A binder to this site on a myxococcal acyl carrier protein faces a chemical problem: exposed hydrophobic side chains lie among aspartates and glutamates. Covering the greasy parts means approaching acids that are costly to take out of water. The structures and outcomes here all come from modelling, and none has been checked by experiment.

The target sequence: MSRAEILGRIQLMMKELFELDSVRVQPDARLVEDLELDSLDAIDLAVKVEETTGLAFDEARIRELRTVDDVIVAIEGIVSAQGLPALRSLAPAQTDR

The starting antibody variable domains: VH: QVQLLESGGGLVQPGGSLRLSCAASGFTSSFSLMSWVRQAPGKGLEWVSGIFVGLGLIYYADSVKGRFTISRDNSKNTLYLQMNSLRAEDTAVYYCAREVRDIKENERGDYWGQGTLVTVSS VL: QSVLTQPPSASGTPGQRVTISCSGSSSISPFDSVSWYQQLPGTAPKLLIYKNGKRPSGVPDRFSGSKSGTSASLAISGLQSEDEADYYCSAFLLKSFSWVFGGGTKLTVL

In silico complex, binder last:
Amino acid sequence: MSRAEILGRIQLMMKELFELDSVRVQPDARLVEDLELDSLDAIDLAVKVEETTGLAFDEARIRELRTVDDVIVAIEGIVSAQGLPALRSLAPAQTDR
Amino acid sequence: QVQLLESGGGLVQPGGSLRLSCAASGFTSSFSLMSWVRQAPGKGLEWVSGIFVGLGLIYYADSVKGRFTISRDNSKNTLYLQMNSLRAEDTAVYYCAREVRDIKENERGDYWGQGTLVTVSS
Amino acid sequence: QSVLTQPPSASGTPGQRVTISCSGSSSISPFDSVSWYQQLPGTAPKLLIYKNGKRPSGVPDRFSGSKSGTSASLAISGLQSEDEADYYCSAFLLKSFSWVFGGGTKLTVL
């Protein structure tokens, strides 16, 4: 799954969870300073990622998030470690509807 | 109407066990943090444990780690707290709380039950 | 040992503005927002403020909150007798992945 595909999925999740326009959700956007999110919002995002992809974020990864790019890198790292089957649930998940 | 109702409190000896239940009804939100908060007589509030729905991520206060276990029914309408190896300092009113975020309503709120009393005494 | 420290008591007269402080230890990060709860005698707590300064529906705008660095404040303007209660600050600490309450402040309305 490419970085562009991952970013598009994050933009959809951010719009659903936080009503953030996709134009604001760019790799260099800071979660707190630019998007006005807090630590509980970061957890909400991780919950949504697990719900739609089956990818399990541990608390250490959540703790280190600062930018949208950090979220992309975290997802890339999980895909690398677990392979393509970890992402197969994206297509039928509630977020695709 | 949104409601949370705790049950399962009572009197128990030190070293004993109790299981608390929190029945939830009237919720329409797709996301919640569900937790147990306790208040010892005449004391302040303490977060005991919580579960972030979907992620399976669970928090415990240091004072209860290894003794208490939070869980949810698969139907997602009931929260449980299994309390083992109870101590006198666990004596408190135990509240069930649910934090709700609903993007459609642009709202964050919390809901609390009335509490259930747990007394640990010889 | 408390991550969040509140004065044990506060007081004011009707119509005045009262602030209640909540001092965080270095465990509080810039990302960790502060919530405030009101507890009337014999009742469960009620959320007054979340995300440092936002109010849920039904909370009067005379309640306001702010956070600067690791310190937060709850302000109550136009103080009323029904505001006599215990007030707690709270935060989710991402660093330790845990929730905490402050020790609580008993507000007396004279």

HC and LC denote the heavy and light chains, each numbered sequentially. Every design is compared with the template, the best design so far.

## Design 1

Q: HC Phe52 rests on target Leu40 and Ile43, and LC Leu94 on target Ser39, Ile62 and Arg63. What do HC Phe52Tyr and LC Leu94Tyr do?

A: The pair is predicted to be damaging. HC Tyr52 hydrogen-bonds to target Asp44 but leaves Leu40, while LC Tyr94 trades target Arg63 for Ile43. The larger side chains may fit less well.

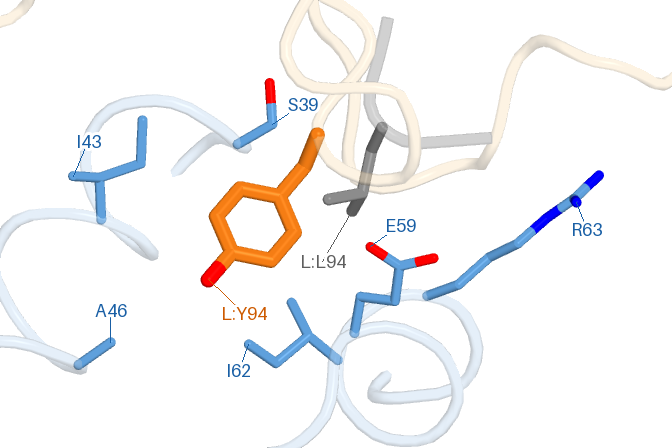
LC Leu94Tyr near target Ser39, Ile43 and Ile62, with the old side chain gray, the new one orange and the target blue. Only one of the repeated predictions is pictured each time, with dashes for its possible hydrogen bonds; the text counts only contacts that most of the models share.

## Design 2

Q: LC Phe31 touches target Val32 and bonds backbone to backbone with Ser39. LC Ser33 hydrogen-bonds to target Asp38, and LC Phe97 covers target Ile43 and Glu59. What follows from LC Phe31Leu, Ser33Asn and Phe97Tyr?

A: By the model, this design is far less likely to bind. It has no reliable pose, so contacts cannot explain the loss.

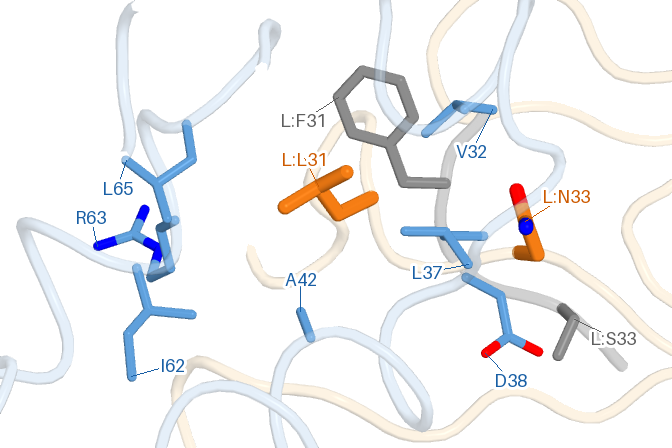
LC Phe31Leu and Ser33Asn near target Val32, Leu37 and Asp38.

## Design 3

Q: HC Ile103 touches target Leu17. What if HC Ile103Glu accompanies LC Phe31Asp and Ser33His, at the positions facing target Val32, Ser39 and Asp38?

A: The prediction is that the set is damaging. Again the pose is uncertain, though adding two acids against an acidic surface could plausibly cause repulsion.

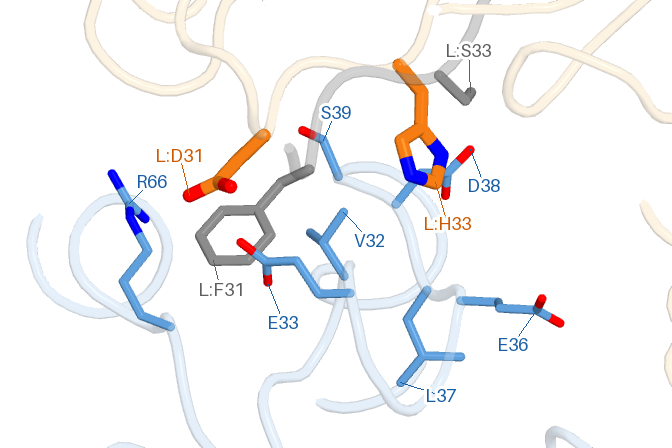
LC Phe31Asp and Ser33His near target Val32, Asp38 and Ser39.

## Design 4

Q: HC Phe31 lies against target Val47, and LC Phe31 against target Val32. How does Phe31Tyr on both chains fare?

A: It is predicted to be tolerated, leaving the template unchanged. LC Tyr31 keeps the backbone bond, spreads over more of the target and hydrogen-bonds to its Leu65 backbone. HC Tyr31 only grazes target Asp44, so gains and losses may cancel.

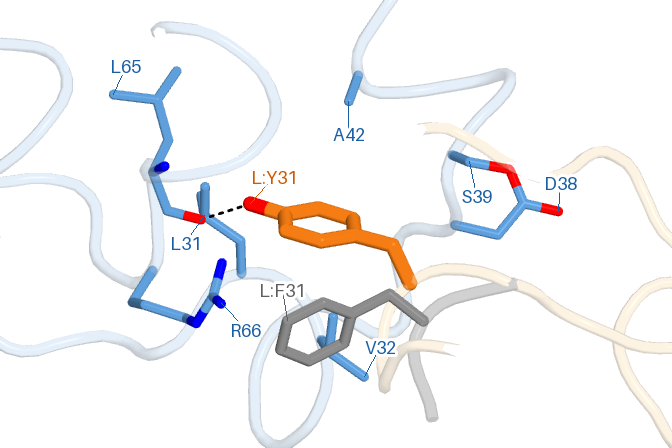
LC Phe31Tyr near target Val32, Ser39 and Leu65.

## Design 5

Q: HC Arg101 forms salt bridges with target Asp41 and Asp44, while LC Ser33 bonds to target Asp38. What about HC Arg101Tyr with LC Ser33Arg?

A: Binding becomes less likely, by the model. HC Tyr101 touches target Leu17, and LC Arg33 bonds to the target backbone at Val32 and Leu37. The new arginine forms no salt bridge, so it probably cannot replace the lost one.

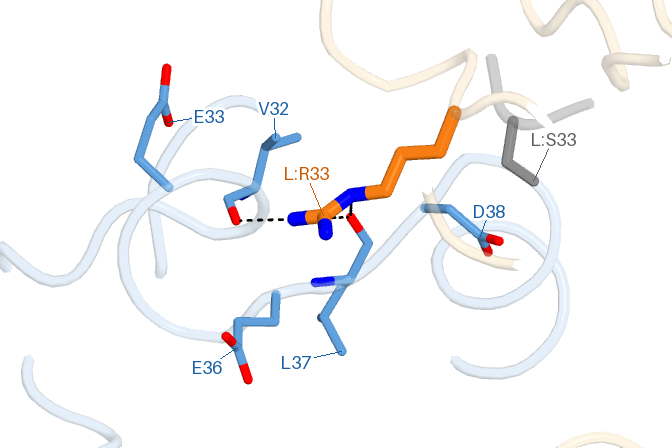
LC Ser33Arg near target Val32, Leu37 and Asp38.

## Design 6

Q: What happens when HC Phe52Tyr, over target Leu40 and Ile43, is paired with LC Phe31Leu, beside target Val32 and Ser39?

A: The model rates the pair as tolerated, with no real change. HC Tyr52 retains target Ile43, and LC Leu31 keeps the backbone bond. This shifts suspicion toward LC Leu94Tyr in design 1, and LC Ser33Asn or Phe97Tyr in design 2.

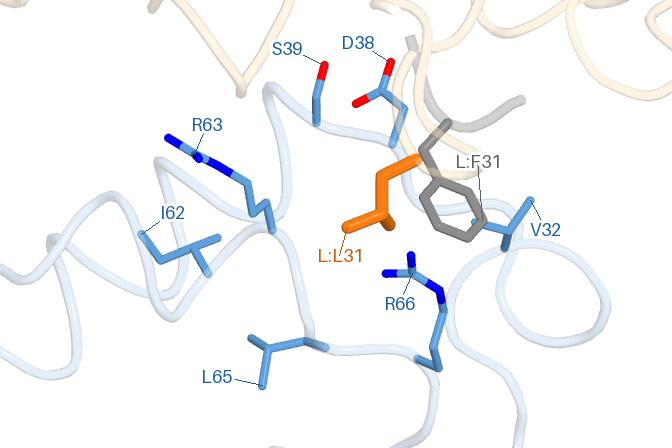
LC Phe31Leu near target Val32, Asp38 and Ser39.

## Design 7

Q: HC Arg108 and LC Lys51 both form salt bridges with target Asp41, and the lysine also bonds to the target's Glu36 backbone. What is the effect of HC Arg108Thr and LC Lys51Phe?

A: Together they are predicted to be damaging. HC Thr108 makes no lasting contact, and LC Phe51 lies across target Glu36, Leu37 and Asp38. Covering acids while removing two positive charges is the likely cost.

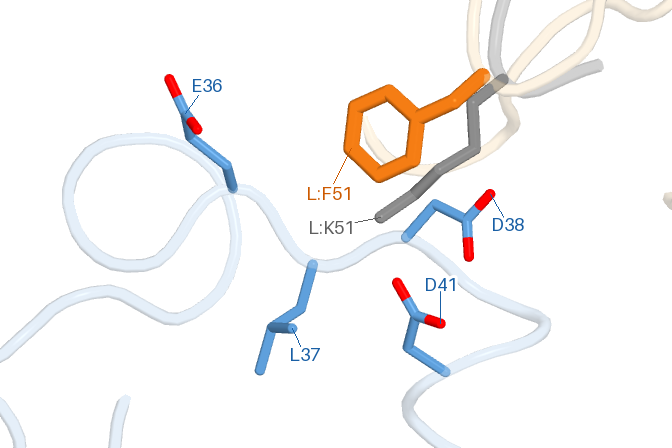
LC Lys51Phe near target Glu36, Asp38 and Asp41.

## Design 8

Q: HC Leu57 just brushes target Glu59, and LC Phe31 meets target Val32 and Ser39. Where do HC Leu57Phe and LC Phe31Gly lead?

A: The combination is predicted to be advantageous and becomes the template. HC Phe57 covers target Asp58, Glu59 and Ile62. LC Gly31 gives up target Val32 but adds a second hydrogen bond to Ser39. Broader packing, a closer backbone approach or both may be responsible.

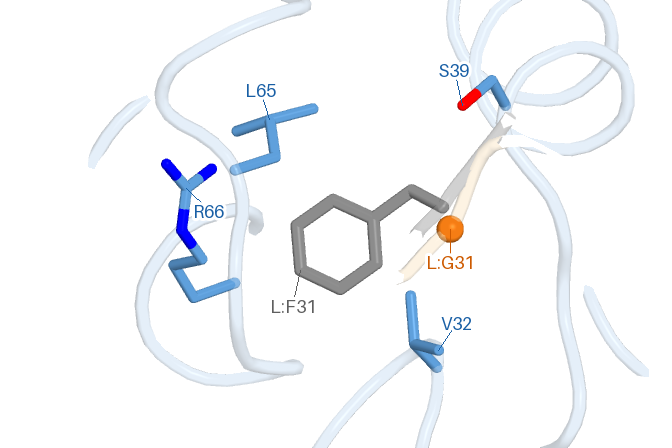
LC Phe31Gly near target Val32 and Ser39.

## Design 9

Q: HC Gly54 has no stable target contact, whereas LC Lys51 pairs with target Asp41. How do HC Gly54Ser and LC Lys51Tyr compare?

A: This design is less likely to bind, by the model. HC Ser54 reaches target Val47, and LC Tyr51 preserves the bond to target Glu36 but loses the salt bridge. Alongside design 7, this suggests the lysine's charge matters.

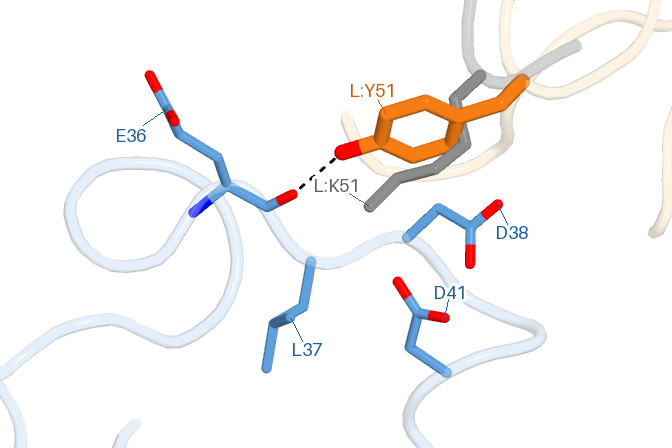
LC Lys51Tyr near target Glu36, Asp38 and Asp41.

## Design 10

Q: HC Leu55 spans target Ala46, Val47 and Glu50, and LC Gly31 bonds twice to target Ser39. What comes of HC Leu55Val and LC Gly31Tyr?

A: A damaging effect is predicted. HC Val55 keeps only target Val47. LC Tyr31 reaches target Val32 and Arg66 but drops one Ser39 bond. Either loss could contribute.

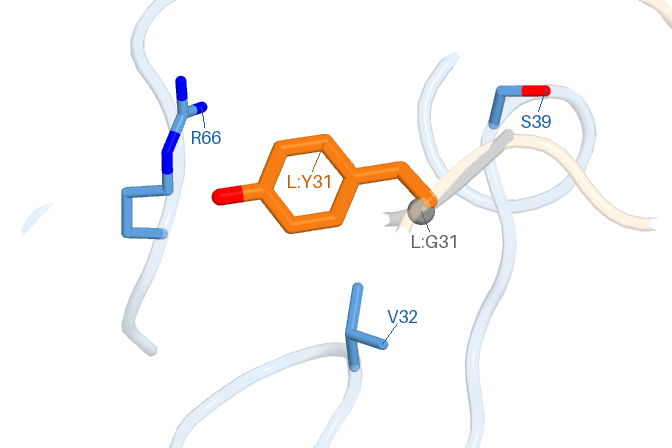
LC Gly31Tyr near target Val32, Ser39 and Arg66.

## Design 11

Q: HC Phe52 and Leu55 cover the target helix from Leu40 to Glu50, and LC Leu94 touches target Ser39 and Arg63. What about HC Phe52Tyr, HC Leu55Asn and LC Leu94Gly?

A: The trio is predicted to be tolerated, and the template stays. HC Asn55 and LC Gly94 lose contact, perhaps offset by HC Tyr52 bonding to target Asp44 and LC Phe97 extending onto target Ile62 and Arg63. Neither leucine appears essential.

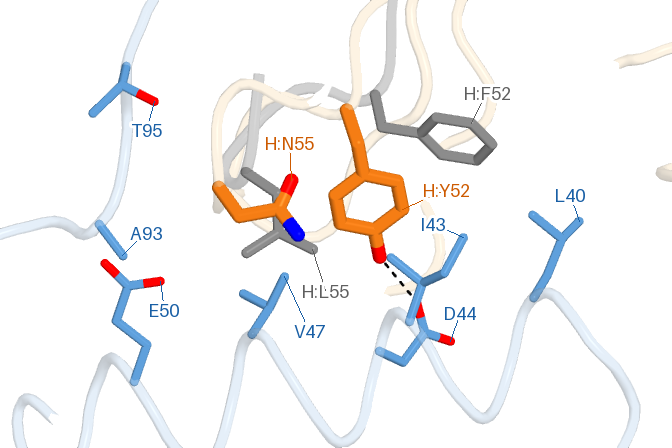
HC Leu55Asn and Phe52Tyr near target Ile43, Asp44 and Val47.

## Design 12

Q: In this template, HC Phe31 touches target Asp44, HC Arg108 pairs with target Asp38 and Asp41, and LC Phe97 covers target Ile43 and Glu59. What do HC Phe31Trp, HC Arg108Lys and LC Phe97Tyr change?

A: By the model, binding is about as likely as before. HC Trp31 meets target Val47, and LC Tyr97 bonds to the target's Glu59 backbone. HC Lys108 disengages, but HC Arg101 picks up target Asp38, possibly compensating. LC Ser33Asn now looks the likeliest cause of design 2's outcome.

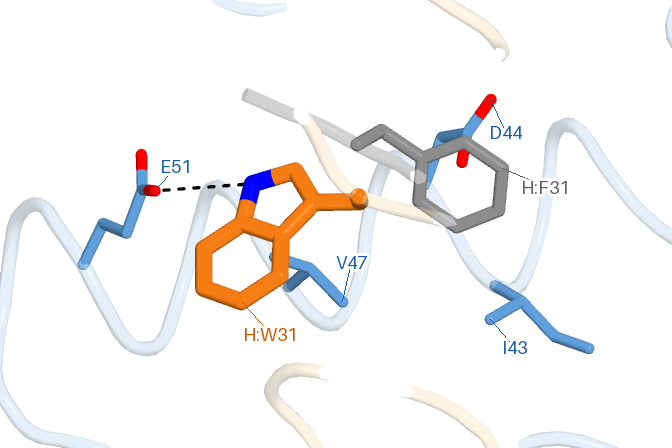
HC Phe31Trp near target Asp44 and Val47.

## Design 13

Q: HC Phe31 meets target Asp44, HC Ile51 has no regular target contact, and LC Gly31 bonds to target Ser39. How do HC Phe31Met, HC Ile51Val and LC Gly31Ser fare?

A: They are predicted to be damaging. HC Met31 touches target Leu17 and Val47, HC Val51 stays clear, and LC Ser31 adds another bond to target Ser39. These contacts do not explain the decline.

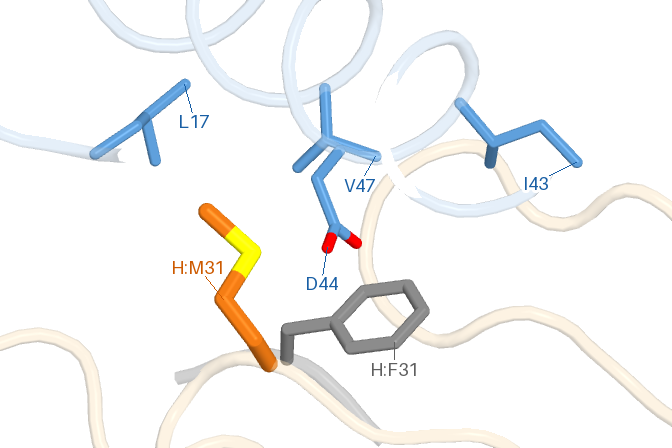
HC Phe31Met near target Leu17, Asp44 and Val47.

## Design 14

Q: HC Ser30 and Glu105 make no sustained target contact, while HC Phe31 touches target Asp44. What results from HC Ser30Arg, Phe31Tyr and Glu105Gly?

A: The model finds this design more likely to bind, and it becomes the template. HC Arg30 lies on target Val47 and forms salt bridges with Glu50 and Glu51. HC Tyr31 covers target Leu17, Asp44 and Val47 and hydrogen-bonds to Glu51. Both seem suited to a greasy patch edged with acids. HC Gly105 touches nothing, though removing an acid may ease repulsion.

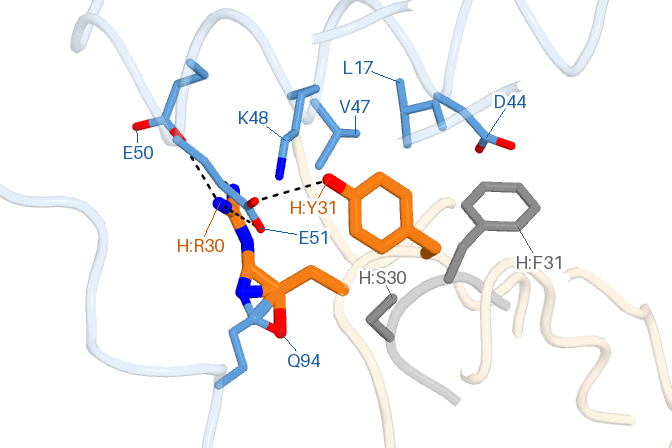
HC Phe31Tyr and Ser30Arg near target Val47, Glu50 and Glu51.

## Design 15

Q: HC Arg30 pairs with target Glu50 and Glu51, and the LC Lys95 backbone bonds to target Arg63. What do HC Arg30Ser and LC Lys95Ser do?

A: The change is predicted to be damaging. LC Ser95 keeps its backbone bond, but HC Ser30 loses touch with the target. That points to the arginine's contacts, although losing the lysine's charge could also count.

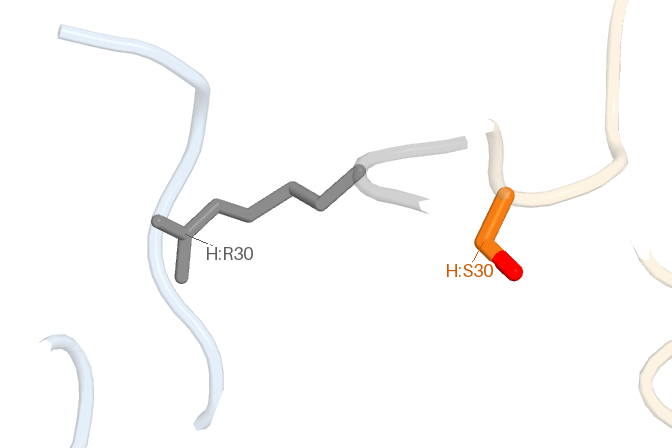
HC Arg30Ser, with the earlier binder overlaid on the new pose and no target residues drawn.

## What the target wants

Design 14 is the best overall and, by the model, far more likely to bind than the start. It carries HC Ser30Arg, Phe31Tyr, Leu57Phe and Glu105Gly, plus LC Phe31Gly.

Its sequence: VH: QVQLLESGGGLVQPGGSLRLSCAASGFTSRYSLMSWVRQAPGKGLEWVSGIFVGLGFIYYADSVKGRFTISRDNSKNTLYLQMNSLRAEDTAVYYCAREVRDIKGNERGDYWGQGTLVTVSS VL: QSVLTQPPSASGTPGQRVTISCSGSSSISPGDSVSWYQQLPGTAPKLLIYKNGKRPSGVPDRFSGSKSGTSASLAISGLQSEDEADYYCSAFLLKSFSWVFGGGTKLTVL

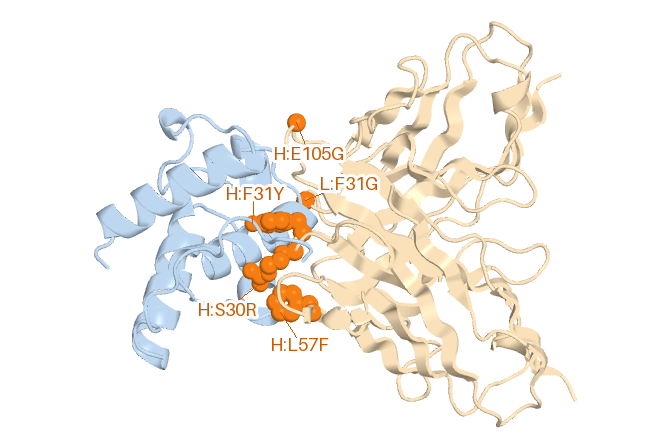
The final complex, with the target pale blue, the binder pale orange and the changed side chains as orange spheres.

The predictions favor an aromatic center: HC Phe52 and LC Phe92, Phe97 and Trp99 over target Leu40 and Ile43, with HC Phe57 reaching target Ile62. Around it, they favor charged and polar partners for the acids: HC Arg101 and LC Lys51 for target Asp41, the same arginine for Asp44, and HC Arg30 and Tyr31 for target Glu50 and Glu51. Near target Asp38 and Ser39, they favor small hydrogen-bonding residues, namely LC Ser33 and Gly31.

They argue against adding acids, enlarging LC Ser33, or exchanging the salt-bridging residues for aromatics. Because every design combines substitutions, these preferences for individual positions remain inferences.